Target: ribosomal RNA large subunit methyltransferase E from a Deltaproteobacteria bacterium.

Target sequence: MRDRRRDPYHRLARAEGFRARSAYKLAELDRRFGLLGRGDYVVELGAAPGGWLQIVLERVGPQGRAVGVDLTPITPLAAPNLYLLEADVREAATAQAILDHLGRHADVVLSDLAPKLTGVRARDETRSAALVETTLDLLPTLLRPGGRLLTKVFMGTDYEALLARLRRNFTEVKTTRAAATRPGSAELYAACIGHRYETGGSRKPSR

Starting nanobody, numbered sequentially along the chain: QVQLQESGGGLVQAGGSLRLSCAASGNTSSLNLMGWYRQAPGKEREFVAAIIDIGFTFYADSVKGRFTISRDNAKNTVYLQMNSLKPEDTAVYYCASLDTDYWGQGTQVTVSS

In silico complex, binder last:
């Protein structure tokens, strides 16, 4: 009988090892899609424990700026151009607090938001889609026209509708699995380029 | 196939230093996320430090400021410099490739009080 509790990957889900794996994911995704550039102003939604922020700070350099937001404390990094908010992205005041720290609309929004998984596939899919919808609802406030989004998405019943919404809001949308994704995971990332502000509310398309 | 071989363990007095090495051989082109873990008797294996191929490093809170991870890509070798060692650091230390699930056999570090 195989004992899955002795699996080294199970142990890697904890603490600082998880942060290193998370940072590697972003570094690899940015290499593929060119999401982050020098001088960019970046927001990360779901930033704790802070693995992505190290990569962001290196990529944007001292002339850029980063704001990390999470419900839980984010591991501090010593950088004069980094701001950390312990806040709920669903609250109305949170978007304004992000803008106050940025001083302008972001060039890039990064979202690694995920629900606590219940193990019930349909419920977990619905919760995951709702988090991506929350991110999309914030973009008119947070992301400049022409800006970029990287967001975690999950395969499931809402996936195609979610992709359709992304394609209405961005000129280019690509999906991929990140490096070191576990077999059987429904986790994907959508890299979205060319933010438009236009949403599904427009009834009259122009040519 | 990748093989990872640790070295540099041993017995040291509290406050002392040790330098661990992890030499990788075989198909090393996929070794982008390397790290160190440790396991004390009767305890679960725990994270110590990691380094990605572009030089970013990560540390457990218990070792920050005392331990330094580094790598020499030309030699396919990862190092763990351990300073200000404490008896609580006593464990078998394992080198790992965290993105490919290859592990070394471990090296014993014993810190006497």
């Amino acid at each position: 009988m195989r004992d899955r509790r002795r699996d080294p990957y199970h142990r890697l889900a904890r603490a600082e090892g998880f942060r290193a794996r998370s940072a590697y994911k972003l570094a690899e995704l940015d290499r593929r899609f060119g999401l982050l550039g020098r001088g960019d102003y970046v927001v990360e939604l779901g930033a704790a424990p802070g693995g992505w922020l190290q990569i962001v700070l290196e990529r944007v350099g001292p002339q850029g700026r980063a704001v990390g937001v999470d419900l839980t404390p984010i591991t501090p990094l010593a950088a004069p151009n980094l701001y950390l908010l312990e806040a709920d992205v669903r609250e109305a005041a949170t978007a304004q607090a992000i803008l106050d720290h940025l001083g302008r609309h972001a060039d890039v929004v990064l979202s690694d938001l995920a629900p606590k998984l219940t193990g019930v596939r349909a419920r977990d899919e619905t919760r995951s889609a709702a988090l991506v919808e929350t991110t999309l609802d914030l973009l008119p406030t947070l992301l400049r026209p022409g800006g970029r989004l990287l967001t975690k998405v999950f395969m499931g019943t809402d996936y195609e509708a979610l992709l359709a919404r992304l394609r209405r809001n961005f000129t280019e949308v690509k999906t991929t699995r990140a490096a070191a994704t576990r077999p059987g995971s429904a986790e994907l990332y959508a890299a979205c380029i060319g933010h438009r502000y236009e949403t599904g509310g427009s009834r009259k398309p122009s040519r | 196939q990748v093989q990872l071989q640790e070295s540099g363990g041993g017995l040291v007095q509290a406050g002392g230093s040790l330098r661990l090495s992890c030499a990788a051989s075989g198909n090393t082109s996929s070794l982008n996320l390397m790290g160190w873990y440790r396991q004390a008797p009767g305890k679960e294996r725990e994270f110590v430090a990691a380094i990605i191929d572009i030089g970013f490093t990560f540390y457990a809170d218990s070792v920050k400021g005392r331990f330094t991870i580094s790598r020499d890509n030309a030699k396919n070798t990862v190092y763990l410099q351990m300073n200000s060692l404490k008896p609580e650091d006593t464990a078998v230390y394992y080198c790992a490739s965290l993105d490919t699930d290859y592990w070394g056999q471990g090296t014993q570090v014993t810190v006497s009080s």

Every structure and outcome here is a computer prediction, not a laboratory measurement.

## Candidate 1

Q: The starting nanobody has no reliable docking position, so its contacts are unknown. Does predicted binding fall after N32D in CDR1 and D101G in CDR3?

A: Yes, it falls. The candidate also docks uncertainly, so contacts cannot explain why.

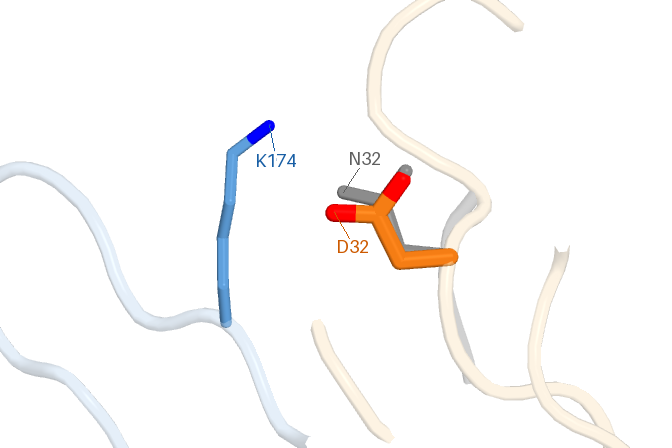
N32D near target Lys174, with the old binder overlaid on the new pose (old side chain gray, new orange, target blue). In every panel, a dashed line is a polar contact in that particular model; some don't hold up in repeat predictions, and the text doesn't count them.

## Candidate 2

Q: Do T57I in CDR2 and D101N in CDR3 leave the starting design's predicted binding unchanged?

A: No, it goes down. A hydroxyl and a negative charge are lost, but docking remains too uncertain to blame either.

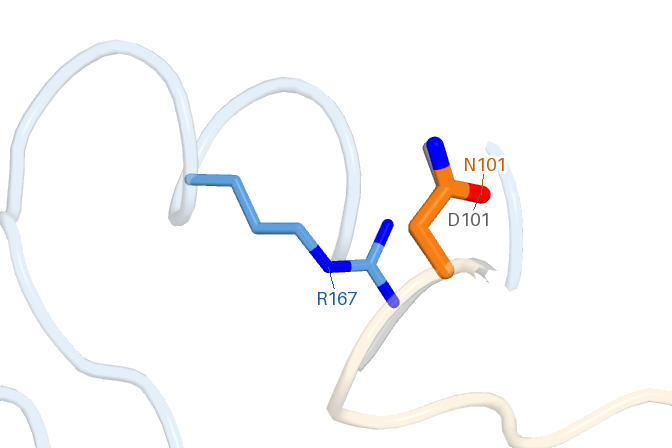
D101N near target Arg167, with the old binder overlaid on the new pose.

## Candidate 3

Q: What are L98I and D99F, both in CDR3, likely to do to the starting design's binding?

A: Likely diminish it. The loop becomes more hydrophobic without finding a dependable fit.

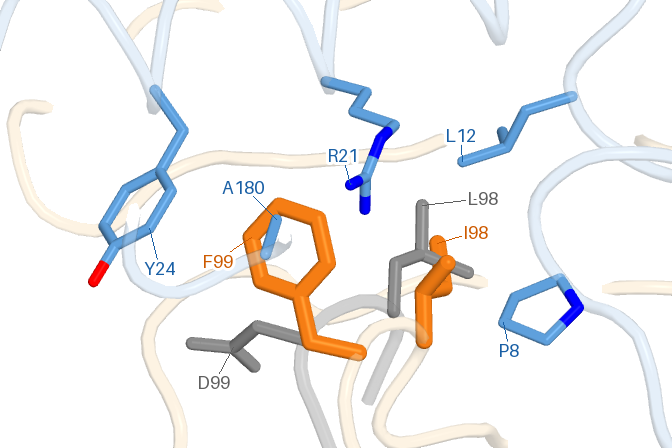
L98I and D99F with target Leu12, Arg21 and Tyr24.

## Candidate 4

Q: Does predicted binding drop when the starting CDR2 takes the aromatic replacements F58W and Y59F?

A: Yes, it drops. No trustworthy contacts emerge to explain this.

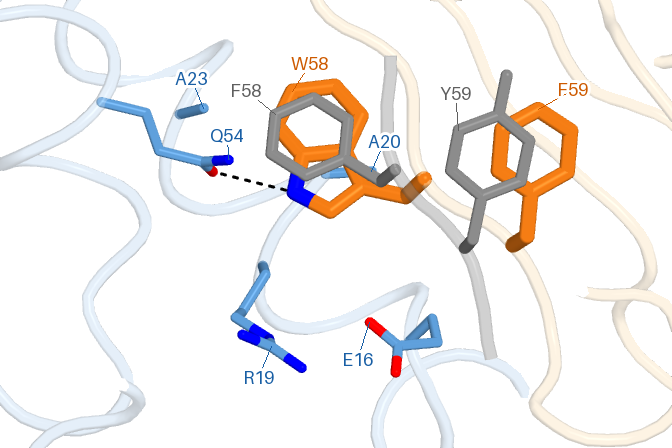
F58W and Y59F with target Arg19, Ala20, Ala23 and Gln54.

## Candidate 5

Q: Does I54L, which moves a branch point in a CDR2 side chain, leave the starting design's predicted binding unchanged?

A: No, it weakens. With both versions poorly placed, the cause is unclear.

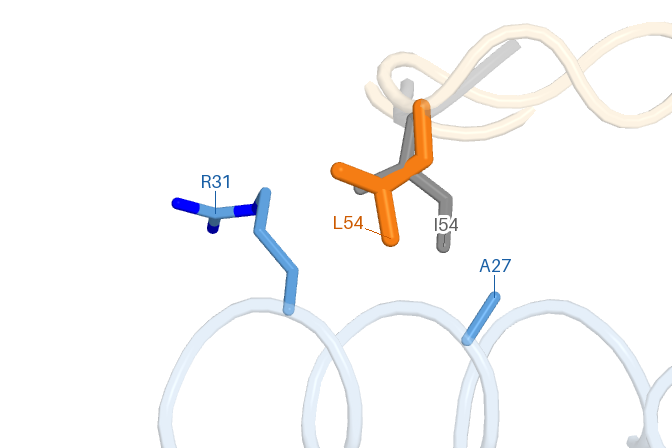
I54L near target Ala27 and Arg31, with the old binder overlaid on the new pose.

## Candidate 6

Q: What are I54Y and F58L, which add one ring to the starting CDR2 and remove another, likely to do?

A: Likely reduce binding. Docking stays unresolved, and the starting design remains the best design so far.

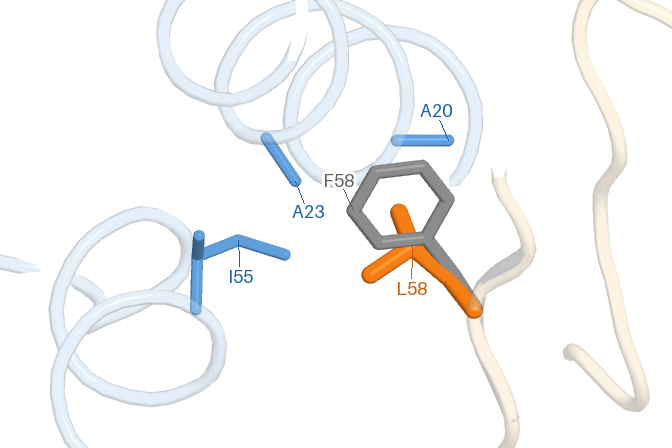
F58L with target Ala20, Ala23 and Ile55.

## Candidate 7

Q: Does the starting design's predicted binding decline with F56L in CDR2 and D99N in CDR3?

A: No, it rises, and both replacements are kept. The nanobody now settles on the target's helices. Its Leu56 rests against target Gln54 and Ile55, while its Asn99 grazes target Tyr24. The smaller hydrophobic side chain, the loss of a charge, or both may help.

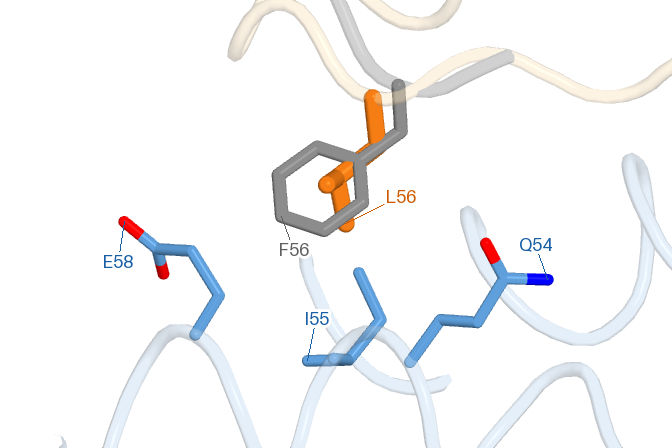
F56L with target Gln54, Ile55 and Glu58.

## Candidate 8

Q: In the best design so far, CDR3's Leu98 just brushes target Arg21. Does L98R leave predicted binding unchanged?

A: No, it falls sharply, and the docking becomes unreliable. A positive charge beside the target's arginine probably causes repulsion.

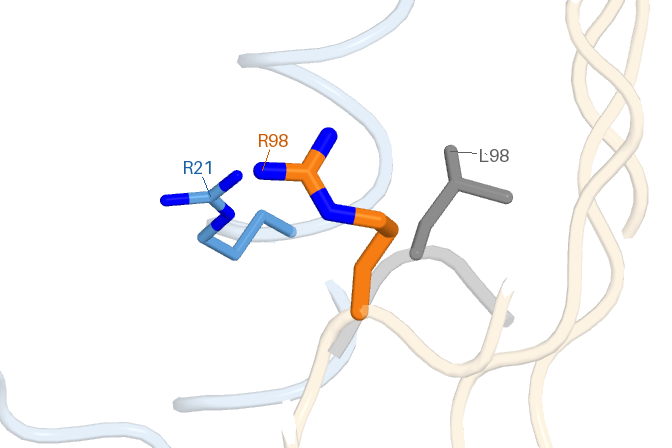
L98R with target Arg21.

## Candidate 9

Q: In CDR2, Ile52 lightly touches target Ala20, Tyr24 and Ile55, and Leu56 lies against target Gln54 and Ile55. What are I52L and L56F likely to do?

A: Likely diminish binding, leaving no clear pose. The restored ring at 56 may fit poorly, though this pair cannot separate the two effects.

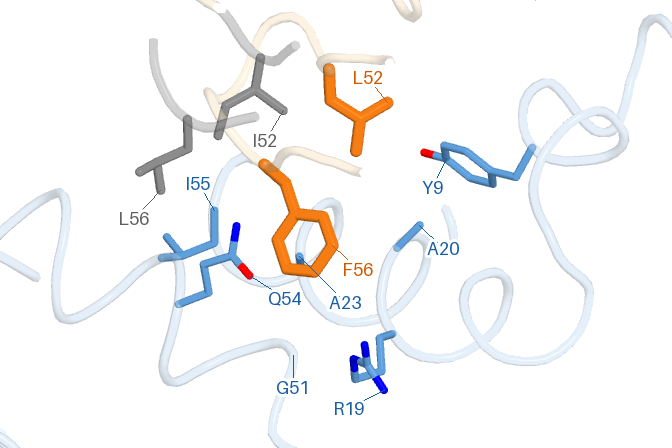
I52L and L56F with target Ala20, Gln54 and Ile55.

## Candidate 10

Q: CDR2's Phe58 covers target Arg19, Ala20, Ala23 and Gln54. Does predicted binding go down after F58S?

A: Yes, steeply, and the placement becomes uncertain. Small target alanines leave room for a broad ring, and serine is probably too short and polar to cover that surface.

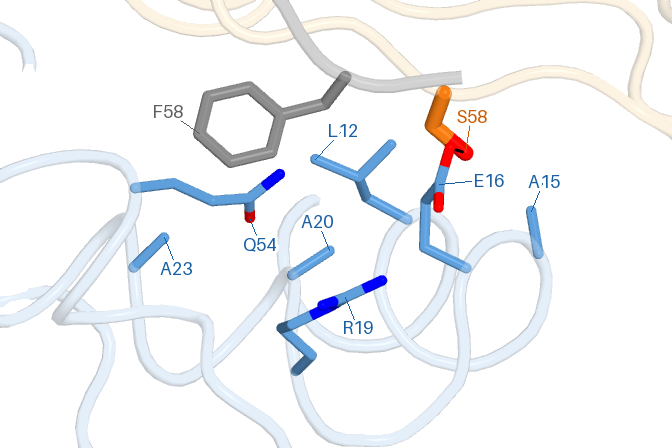
F58S with target Arg19, Ala20, Ala23 and Gln54.

## Candidate 11

Q: CDR2's Ile54 skims target Ile55, Glu58 and Arg59, while Leu56 meets target Gln54 and Ile55. Do I54T and L56Y leave predicted binding unchanged?

A: No, it drops greatly, with no dependable pose. A ring at 56 again accompanies a loss, but the more polar threonine could also contribute.

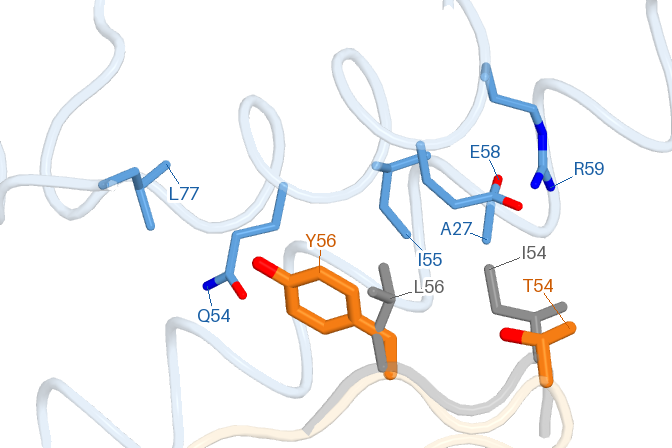
I54T and L56Y overlaid on the earlier design's pose, with target Gln54, Ile55, Glu58 and Arg59.

## Candidate 12

Q: CDR1's Asn32 lies against target Tyr24 and hydrogen-bonds to it, while Ile52 grazes target Ala20, Tyr24 and Ile55. What are N32I and I52L likely to do?

A: Likely enhance binding greatly, and both are carried forward. The hydrogen bond is gone, but Ile32 and Leu52 both press against Tyr24, suggesting that its ring favors hydrophobic neighbors. Elsewhere, binder Leu98 sits more firmly on target Arg21, and binder Asp61 no longer lies close to the like-charged target Glu16.

Neither replacement can take sole credit. Since Leu52 is tolerated here, Phe56 becomes the likelier cause of candidate 9's decline.

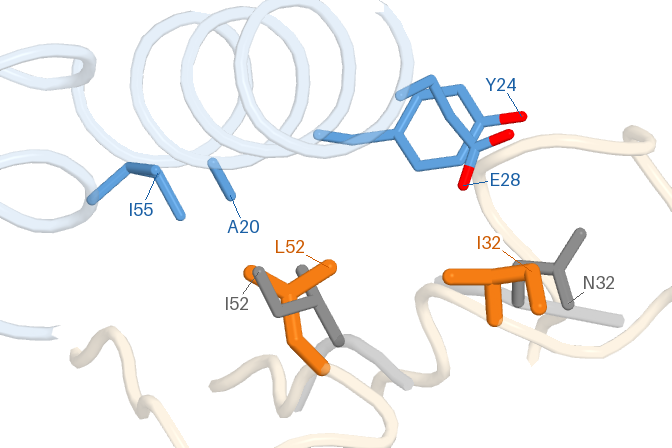
N32I and I52L with target Ala20, Tyr24 and Ile55.

## Candidate 13

Q: In the best design so far, CDR1's Leu33 contacts target Ala20, Arg21 and Tyr24, and CDR3's Asn99 leans on Tyr24. Do L33D and N99I lower predicted binding?

A: Yes, severely, and the docking loses its certainty. Aspartate might pair with Arg21, but putting a charge in this packed patch probably costs more. Ile99 may share the blame.

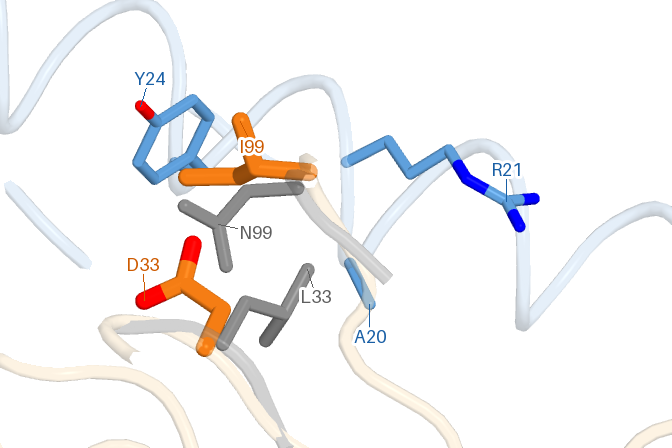
L33D and N99I overlaid on the earlier design's pose, with target Ala20, Arg21 and Tyr24.

## Candidate 14

Q: Binder Leu56 still rests on target Gln54 and Ile55. Does L56I leave predicted binding unchanged?

A: Yes, about unchanged, so leucine stays. Ile56 keeps the contact with Gln54 and trades target Ile55 for Glu58. The site seems to accept either shape of medium-sized aliphatic side chain.

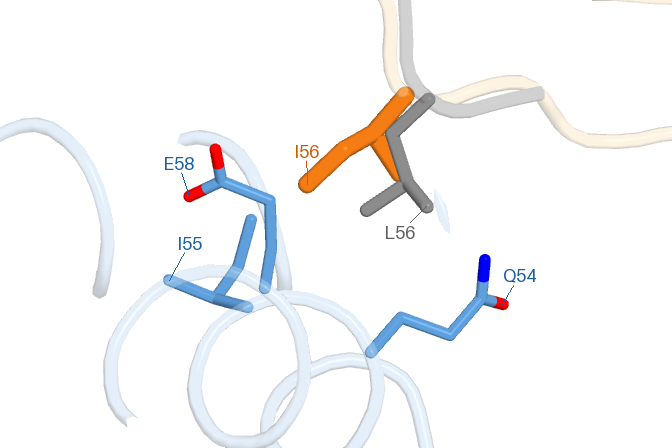
L56I with target Gln54, Ile55 and Glu58.

## Candidate 15

Q: Binder Leu98 sits against target Arg21. What is L98M likely to do to binding?

A: Likely enhance it, and methionine is kept. The contact partner is still Arg21, so the contacts alone do not explain the gain. A flexible, uncharged chain may lie better along the arginine's carbon stem.

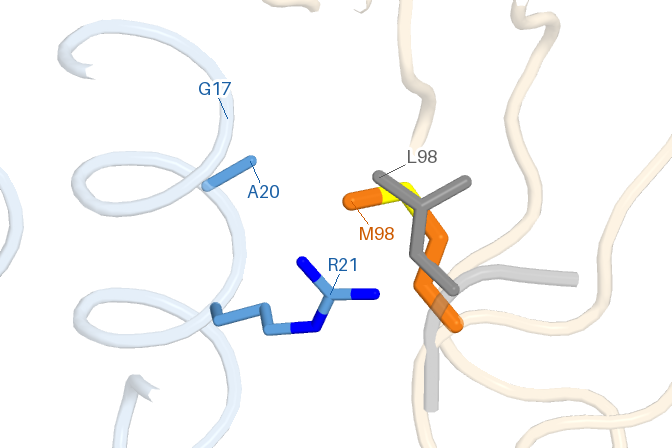
L98M with target Gly17, Ala20 and Arg21.

## Candidate 16

Q: With Met98 in place, binder Leu56 contacts target Gln54 and Ile55. Does predicted binding go down after L56H?

A: Yes, by a wide margin. His56 forms a hydrogen bond to Gln54 but loses leucine's packing. The bond apparently cannot make up for that, which fits the poor showing of other rings here.

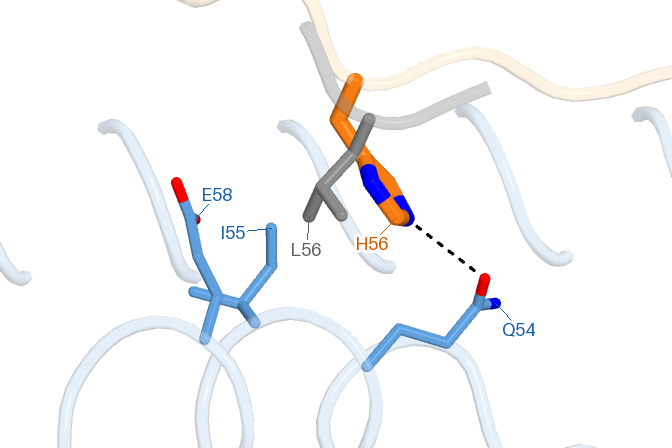
L56H with target Gln54, Ile55 and Glu58.

## What the predictions favor

The best design overall is candidate 15, carrying N32I, I52L, F56L, L98M and D99N. Its modelled interface is well defined, and it is predicted to bind far better than the start.

Final sequence: QVQLQESGGGLVQAGGSLRLSCAASGNTSSLILMGWYRQAPGKEREFVAAILDIGLTFYADSVKGRFTISRDNAKNTVYLQMNSLKPEDTAVYYCASMNTDYWGQGTQVTVSS

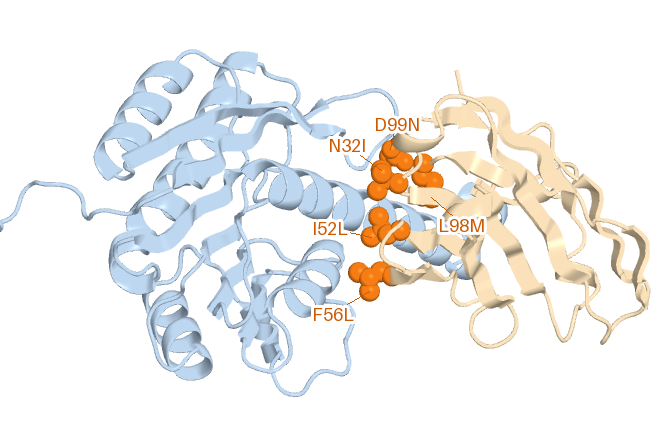
The final complex, with the target pale blue, the binder pale orange and the changed side chains as orange spheres.

The predictions favor hydrophobic cover over the target's helical face around Ala20, Arg21 and Tyr24. Binder Ile32, Leu33 and Leu52 gather around Tyr24, joined by the neutral, polar Asn99, although none was tested alone. Single replacements give firmer guidance. Position 58 favors keeping its large phenylalanine ring over the target's alanines. Position 56 suits leucine or isoleucine beside target Gln54, and position 98 does best with methionine against target Arg21.

Unvaried binder residues complete the modelled interface. In the framework, Tyr37 hydrogen-bonds to target Arg21, and Glu44 forms a hydrogen bond with target His10 and a salt bridge with Arg14. Binder Phe47 covers target Ala13, Glu16 and Gly17, and binder Ala60 also meets Ala13. In CDR2, Asp53 pairs with target Arg31.

The predictions argue against a positive charge at 98, a small polar residue at 58 and rings at 56, and more tentatively against an acid at 33. On this surface, they do not favor giving up hydrophobic packing to gain a hydrogen bond.